# Minibinder design review: molecular chaperone Tir

The target is the bacterial molecular chaperone Tir.

Target sequence: MAIAFPSLDFFEELARRMESNAAEFEKLGFCDTVMGIKVDGDSSHLYSLTFDVFDCSEVRELSRADDAELDFLLEAPLPLWKEMFESIQKNGRPDPAYTLNSLSHVGDRMRVVYDDPEGHDKFYRFMATIQAFVDQASDLEIAWA

Starting binder sequence: SEAARERARYRRLKNALLRILRKNPGITEEEYFAYVADGGLQEAMTDAQLREVFDEFVAERNQ

Predicted complex (target, then binder):
């Protein structure tokens, strides 16, 4: 029942839910990006998620960021990811301070890493889809690593 | 290279659209182009590319 975070299973479950919720994601328009997620802790965990039109078609665990052609990478410590998802679980959506937009702009809470401006632009261009994607965790029981 | 990345991107988007089309095999040409317009896909794919995807789907459906 509970799904570990961070884990491949966690992001794969969100991808399955995106497919099940296709109508909601269609309303947001297409998404065309390869997103990295890095969770820092005692050991770091790194994932790539590929978004194609209305679907998250591939989720991979990576050893290094350059093992995939990431457009951008969202990096934060495990406690911050936990705070974000707990905020989402409380109300079905994050409090204003815990949106990806807020976390990436204020302080050093979440770092957006990119190699070129196009990758950076994709984060903002597709942020509504990415936010809706992580908001799907609202109904999950999460086991914190 | 940039050309290789663009071809890979096109293949991903094409395969995604083909998966969608397979779930609605009776979709008409008019319905398809309305659907891709509603999703904003002209921002990501040329008209020629969107046409190629539909033509490939039709060819697949007729086999």
């Amino acid at each position: 029942m509970a799904i570990a975070f961070p884990s491949l299973d966690f992001f794969e479950e969100l991808a399955r839910r995106m497919e099940s919720n296709a109508a909601e994601f269609e309303k947001l328009g297409f998404c065309d990006t390869v997103m990295g997620i890095k969770v820092d802790g005692d050991s770091s965990h790194l994932y790539s998620l590929t978004f194609d039109v209305f679907d998250c078609s591939e989720v991979r665990e990576l050893s290094r960021a350059d093992d995939a052609e990431l457009d951008f990478l969202l990096e934060a410590p495990l406690p911050l990811w936990k705070e974000m998802f707990e905020s989402i679980q409380k109300n079905g959506r994050p409090d204003p301070a815990y949106t990806l937009n807020s976390l990436s702009h204020v302080g050093d809470r979440m770092r957006v890493v990119y190699d070129d401006p196009e990758g950076h632009d994709k984060f903002y261009r597709f942020m509504a889809t990415i936010q809706a994607f992580v908001d799907q965790a609202s109904d999950l029981e999460i086991a914190w690593a | 290279s940039e050309a290789a990345r663009e071809r890979a991107r096109y293949r991903r988007l094409k395969n995604a659209l083909l998966r969608i089309l397979r779930k609605n095999p009776g979709i008409t040409e008019e319905e398809y182009f309305a659907y891709v317009a509603d999703g904003g896909l002209q921002e990501a794919m040329t008209d020629a590319q969107l046409r190629e995807v539909f033509d490939e789907f039709v060819a697949e459906r007729n086999q």

All structures and binding effects described here are computed predictions, not measurements.

## The binder loop and its flanking helices

The first variant carries A44G, in the binder's loop, and is predicted to be very harmful relative to the starting baseline. Ala44 rests against target Phe30, whereas the glycine variant has no reliable bound position. Losing the methyl group probably removes a nonpolar contact and loosens the loop.

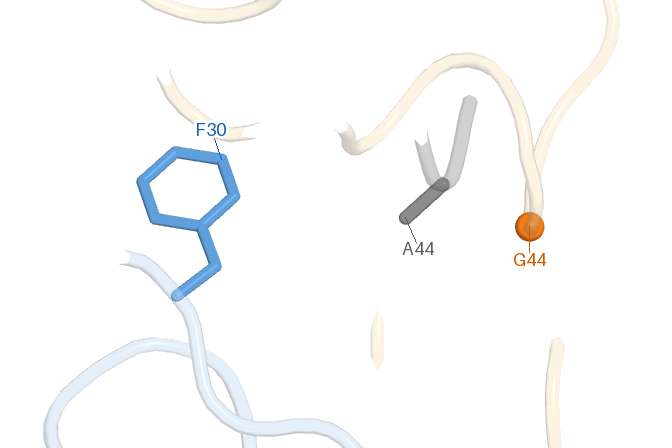
A44G beside target Phe30, with the old side chain gray, the new one orange and the target blue. These views use one predicted model apiece and draw its polar contacts as dashes; the text counts only contacts that most of the models share.

Combining L17V, E43P and D47S is also predicted to do great harm. In the baseline, Leu17 in helix 1 touches target Val53, loop residue Glu43 meets target Phe30 and forms a salt bridge with target Arg125, and Asp47 in helix 3 has no stable partner. The variant cannot be placed confidently. Proline removes a charge and restricts the backbone, but its share of the damage is unknown.

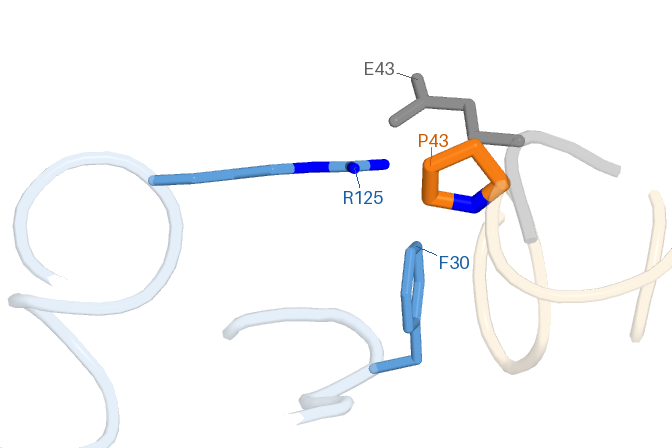
E43P overlaid on the baseline pose, with target Phe30 and Arg125.

G39K, in helix 2, is predicted to be harmful. Binder Gly39 forms a backbone-to-backbone hydrogen bond with target Phe30, and with lysine the binding mode becomes uncertain. Such a close approach may leave little room for a side chain.

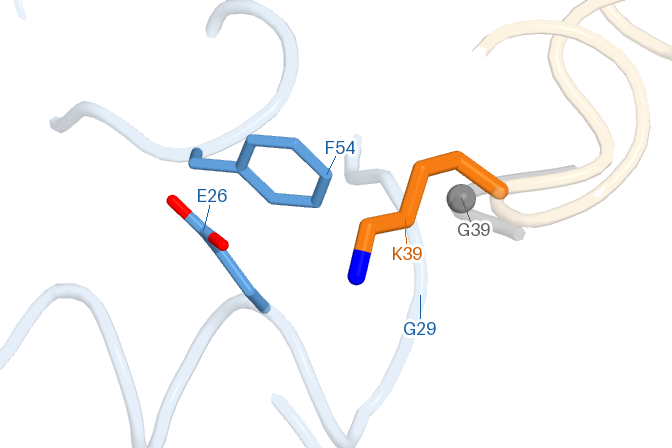
G39K with target Glu26, Gly29 and Phe54.

For K23I, E43K and A44I together, the prediction is very harmful. The mutations remove the charges behind two salt bridges, binder Lys23 to target Glu19 and binder Glu43 to target Arg125, and add a branched side chain where alanine meets target Phe30. No dependable complex emerges. Lost attraction, repulsion and crowding could all contribute.

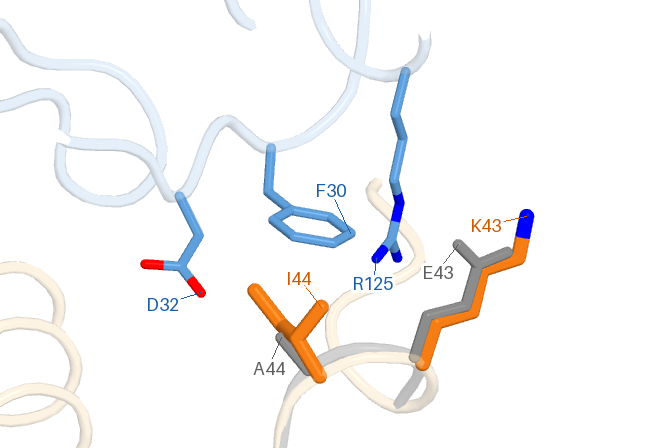
A44I and E43K overlaid on the baseline pose, with target Phe30, Asp32 and Arg125.

A variant with I20R, G39N and E43H is predicted to be strongly harmful. Binder Ile20, in helix 1, lies against target Phe54, so arginine brings charge to a nonpolar contact. The glycine bonded to target Phe30 and the glutamate paired with target Arg125 are replaced too. With no trustworthy pose, the cause stays open.

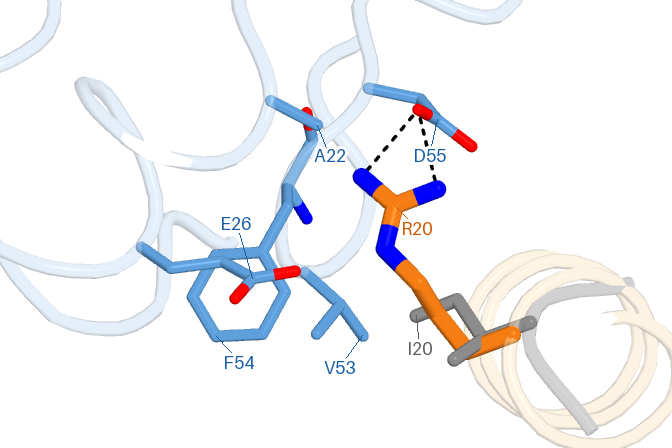
I20R with target Ala22, Glu26, Val53, Phe54 and Asp55.

## Helix 1 and the target's acidic residues

The mutations R12K, G39D and E43W are predicted to be very harmful as a set. Baseline Arg12 forms salt bridges with target Asp32 and Asp52 and leans on target Thr50. Lysine keeps the charge but may span two carboxylates less well. The variant has no settled position, however, and the two mutations beside target Phe30 could equally be responsible.

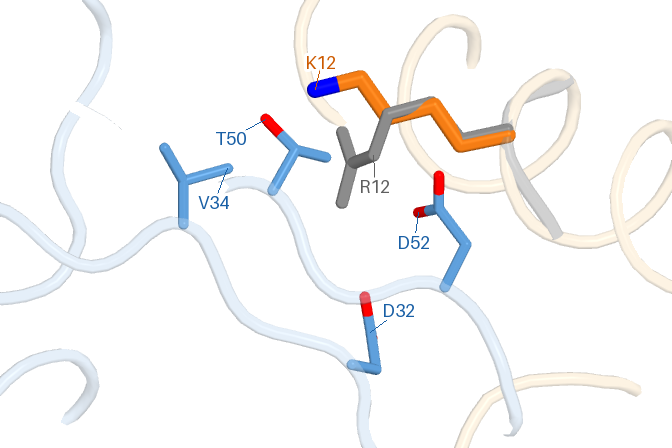
R12K overlaid on the baseline pose, with target Asp32, Val34, Thr50 and Asp52.

Severe harm is predicted for R5D, R12E and E43D. Binder Arg5 sits against target Glu69, and binder Arg12 against two target aspartates, so both charge reversals point acid at acid. Repulsion plausibly explains why no convincing complex appears, though shortening the partner of target Arg125 may add to it.

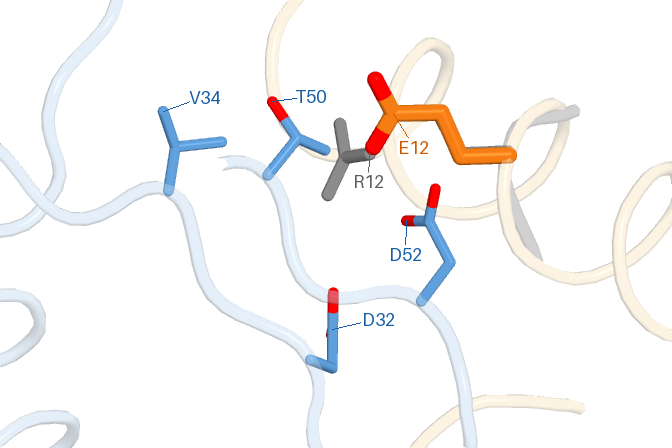
R12E overlaid on the baseline pose, with target Asp32, Val34, Thr50 and Asp52.

Together, L13V, R19M and E43I are predicted to be highly harmful. Baseline Leu13 lies across target Asp32 and Asp52, while binder Arg19 only grazes target Asp55 and Ser57. Valine has less reach than leucine and suits a helix less well, and isoleucine cannot form a salt bridge with target Arg125. The variant's placement is uncertain, and these effects cannot be separated.

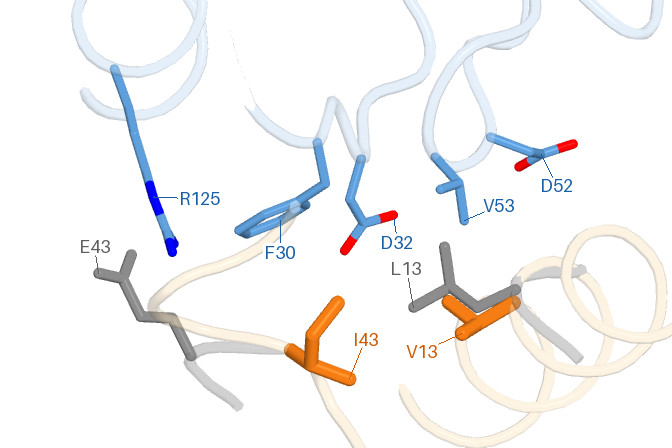
L13V and E43I overlaid on the baseline pose, with target Phe30, Asp32, Asp52, Val53 and Arg125.

The combination of A4E, L13A and T46D is predicted to be very harmful. Neither binder Ala4 in helix 1 nor Thr46 in the loop holds a steady contact, which casts suspicion on the loss of Leu13's packing. Yet the added negative charge could also disfavor this acidic surface, and there is no reliable pose to consult.

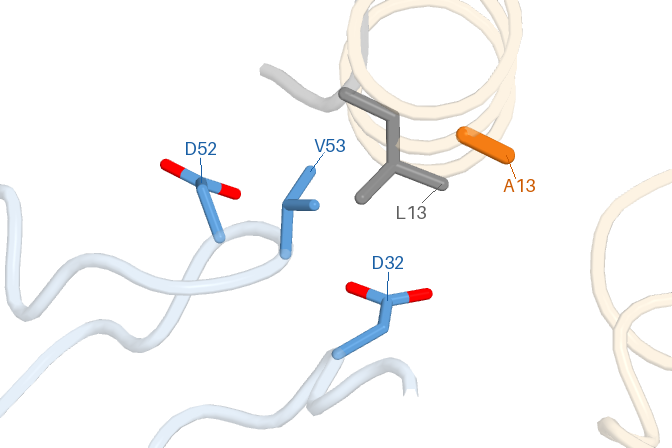
L13A with target Asp32, Asp52 and Val53.

On its own, L13Y is predicted to be strongly harmful. Leucine's fit against target Asp32 and Asp52 gives way to an ill-defined complex. The rigid, larger ring may not fit between the binder helix and the target strands.

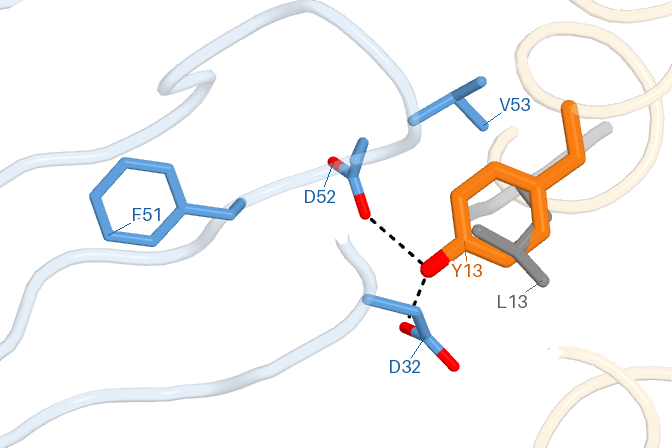
L13Y with target Asp32, Phe51, Asp52 and Val53.

A8R, in helix 1, is predicted to be very helpful. Binder Ala8 has no lasting contact, whereas arginine forms a salt bridge with target Glu69. Its long, positive side chain appears to reach an acidic loop without giving up an existing interaction. This variant becomes the baseline, and A8R is carried forward.

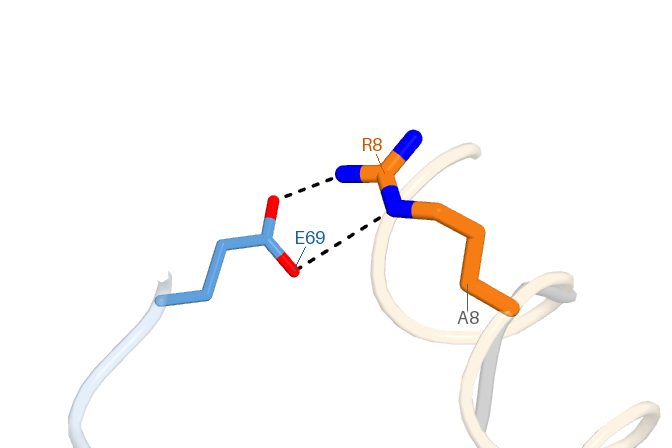
A8R with target Glu69.

## Around target Phe30 and Glu69

Against the new baseline, the loop mutation L41A is predicted to be very harmful. Binder Leu41 touches both target Phe30 and Val53, and with alanine the binder cannot be positioned with confidence. Trimming the side chain probably leaves this hydrophobic patch poorly covered.

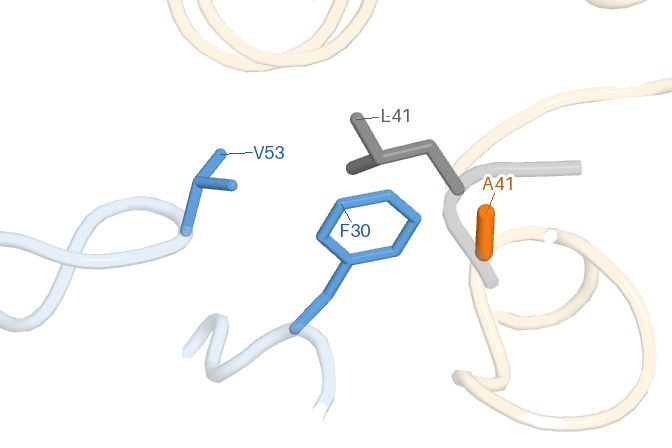
L41A with target Phe30 and Val53.

The prediction for A44L is harmful. Leucine keeps the contact with target Phe30 and adds one with target Asp32. However, binder Arg9 and Leu13 stop packing against Asp32, and binder Gly39 loses its backbone hydrogen bond to Phe30. The extra bulk seems to push its neighbors out of place.

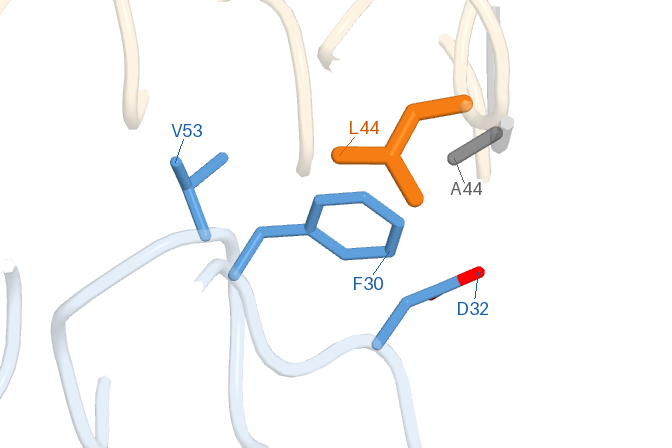
A44L with target Phe30, Asp32 and Val53.

R8K is predicted to be harmful as well. Where binder Arg8 forms a salt bridge with target Glu69, lysine hardly reaches it. Since the charge is unchanged, arginine's length and broad guanidinium group probably matter.

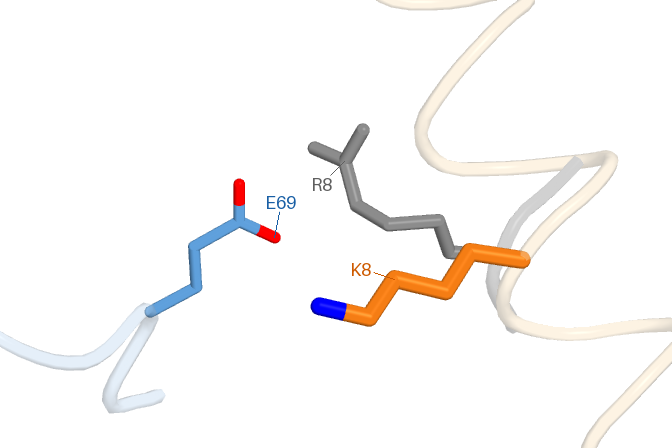
R8K with target Glu69.

Substantial harm is predicted for E43Y. Binder Glu43 lies against target Phe30 and pairs with target Arg125, while tyrosine only brushes Phe30 and makes no salt bridge. The aromatic ring apparently gains no packing to offset the lost charge.

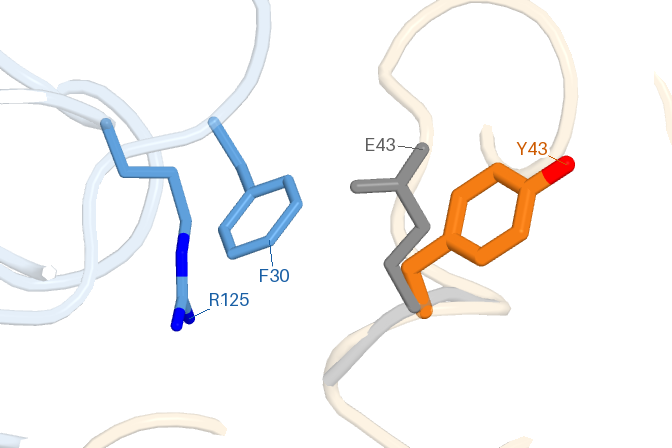
E43Y with target Phe30 and Arg125.

A variant combining E2R, L41A and A44L is predicted to be helpful. Binder Ala41 keeps target Phe30 but releases Val53, while binder Leu44 reaches target Phe30, Asp32 and Phe126. Binder Arg2, in helix 1, has no steady contact, like the glutamate it replaces. Elsewhere, binder Arg5 gains hydrogen bonds to the backbone of target Glu69 and Leu70 and a salt bridge with target Asp71. Binder Lys23 and Tyr35 lose their contacts with target Glu19 and Glu26, respectively.

Each loop mutation is predicted to be harmful alone, so shrinking position 41 may make room for leucine at 44. E2R could also improve attraction to the acidic surface, and no variant separates these explanations. All three mutations enter the baseline.

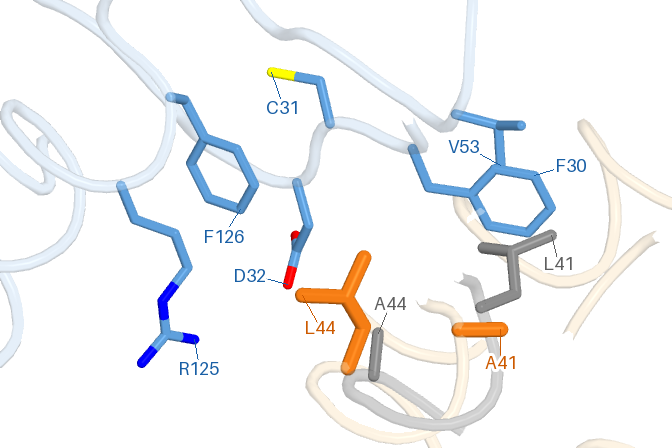
A44L and L41A with target Phe30, Cys31, Asp32, Val53, Arg125 and Phe126.

## The whole interface

The best design overall carries E2R, A8R, L41A and A44L. It is predicted to be far better than the start, and its interface is modelled with confidence.

Final binder sequence: SRAARERRRYRRLKNALLRILRKNPGITEEEYFAYVADGGAQELMTDAQLREVFDEFVAERNQ

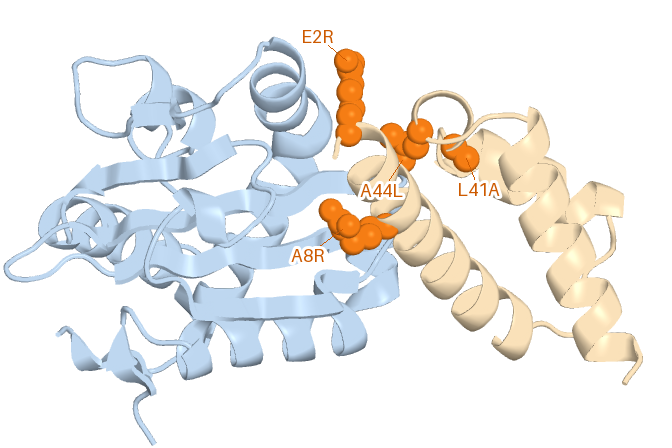
The final complex, with the target pale blue, the binder pale orange and the side chains that differ from the start as orange spheres.

Along helix 1, the predictions favor arginines facing the target's acids. Binder Arg5 pairs with target Asp71, Arg8 with Glu69, Arg9 with Asp32, Arg12 with Asp52 and Arg19 with Asp55. The evidence is clearest at position 8, where arginine outperforms both alanine and lysine. Among these charges, binder Leu13, Ala16 and Leu17 supply small to medium aliphatic side chains against target Asp32, Asp52, Val53 and Phe30.

Around target Phe30, the predictions favor glycine at binder position 39 for the backbone hydrogen bond, with hydrophobic packing from binder Tyr35, Val36 and positions 41 and 44. That last pair fares best with one leucine and one alanine, so the two are worth varying together. Glutamate remains the safest choice at binder position 43, since every variant replacing it fares much worse, although it is not among the final model's contacts.

The predictions disfavor tyrosine at binder positions 13 and 43, glycine at 44, lysine at 39, and alanine at 41 or leucine at 44 introduced alone. On the weaker evidence of combined mutations, they also argue against adding acidic side chains to the binding face of helix 1.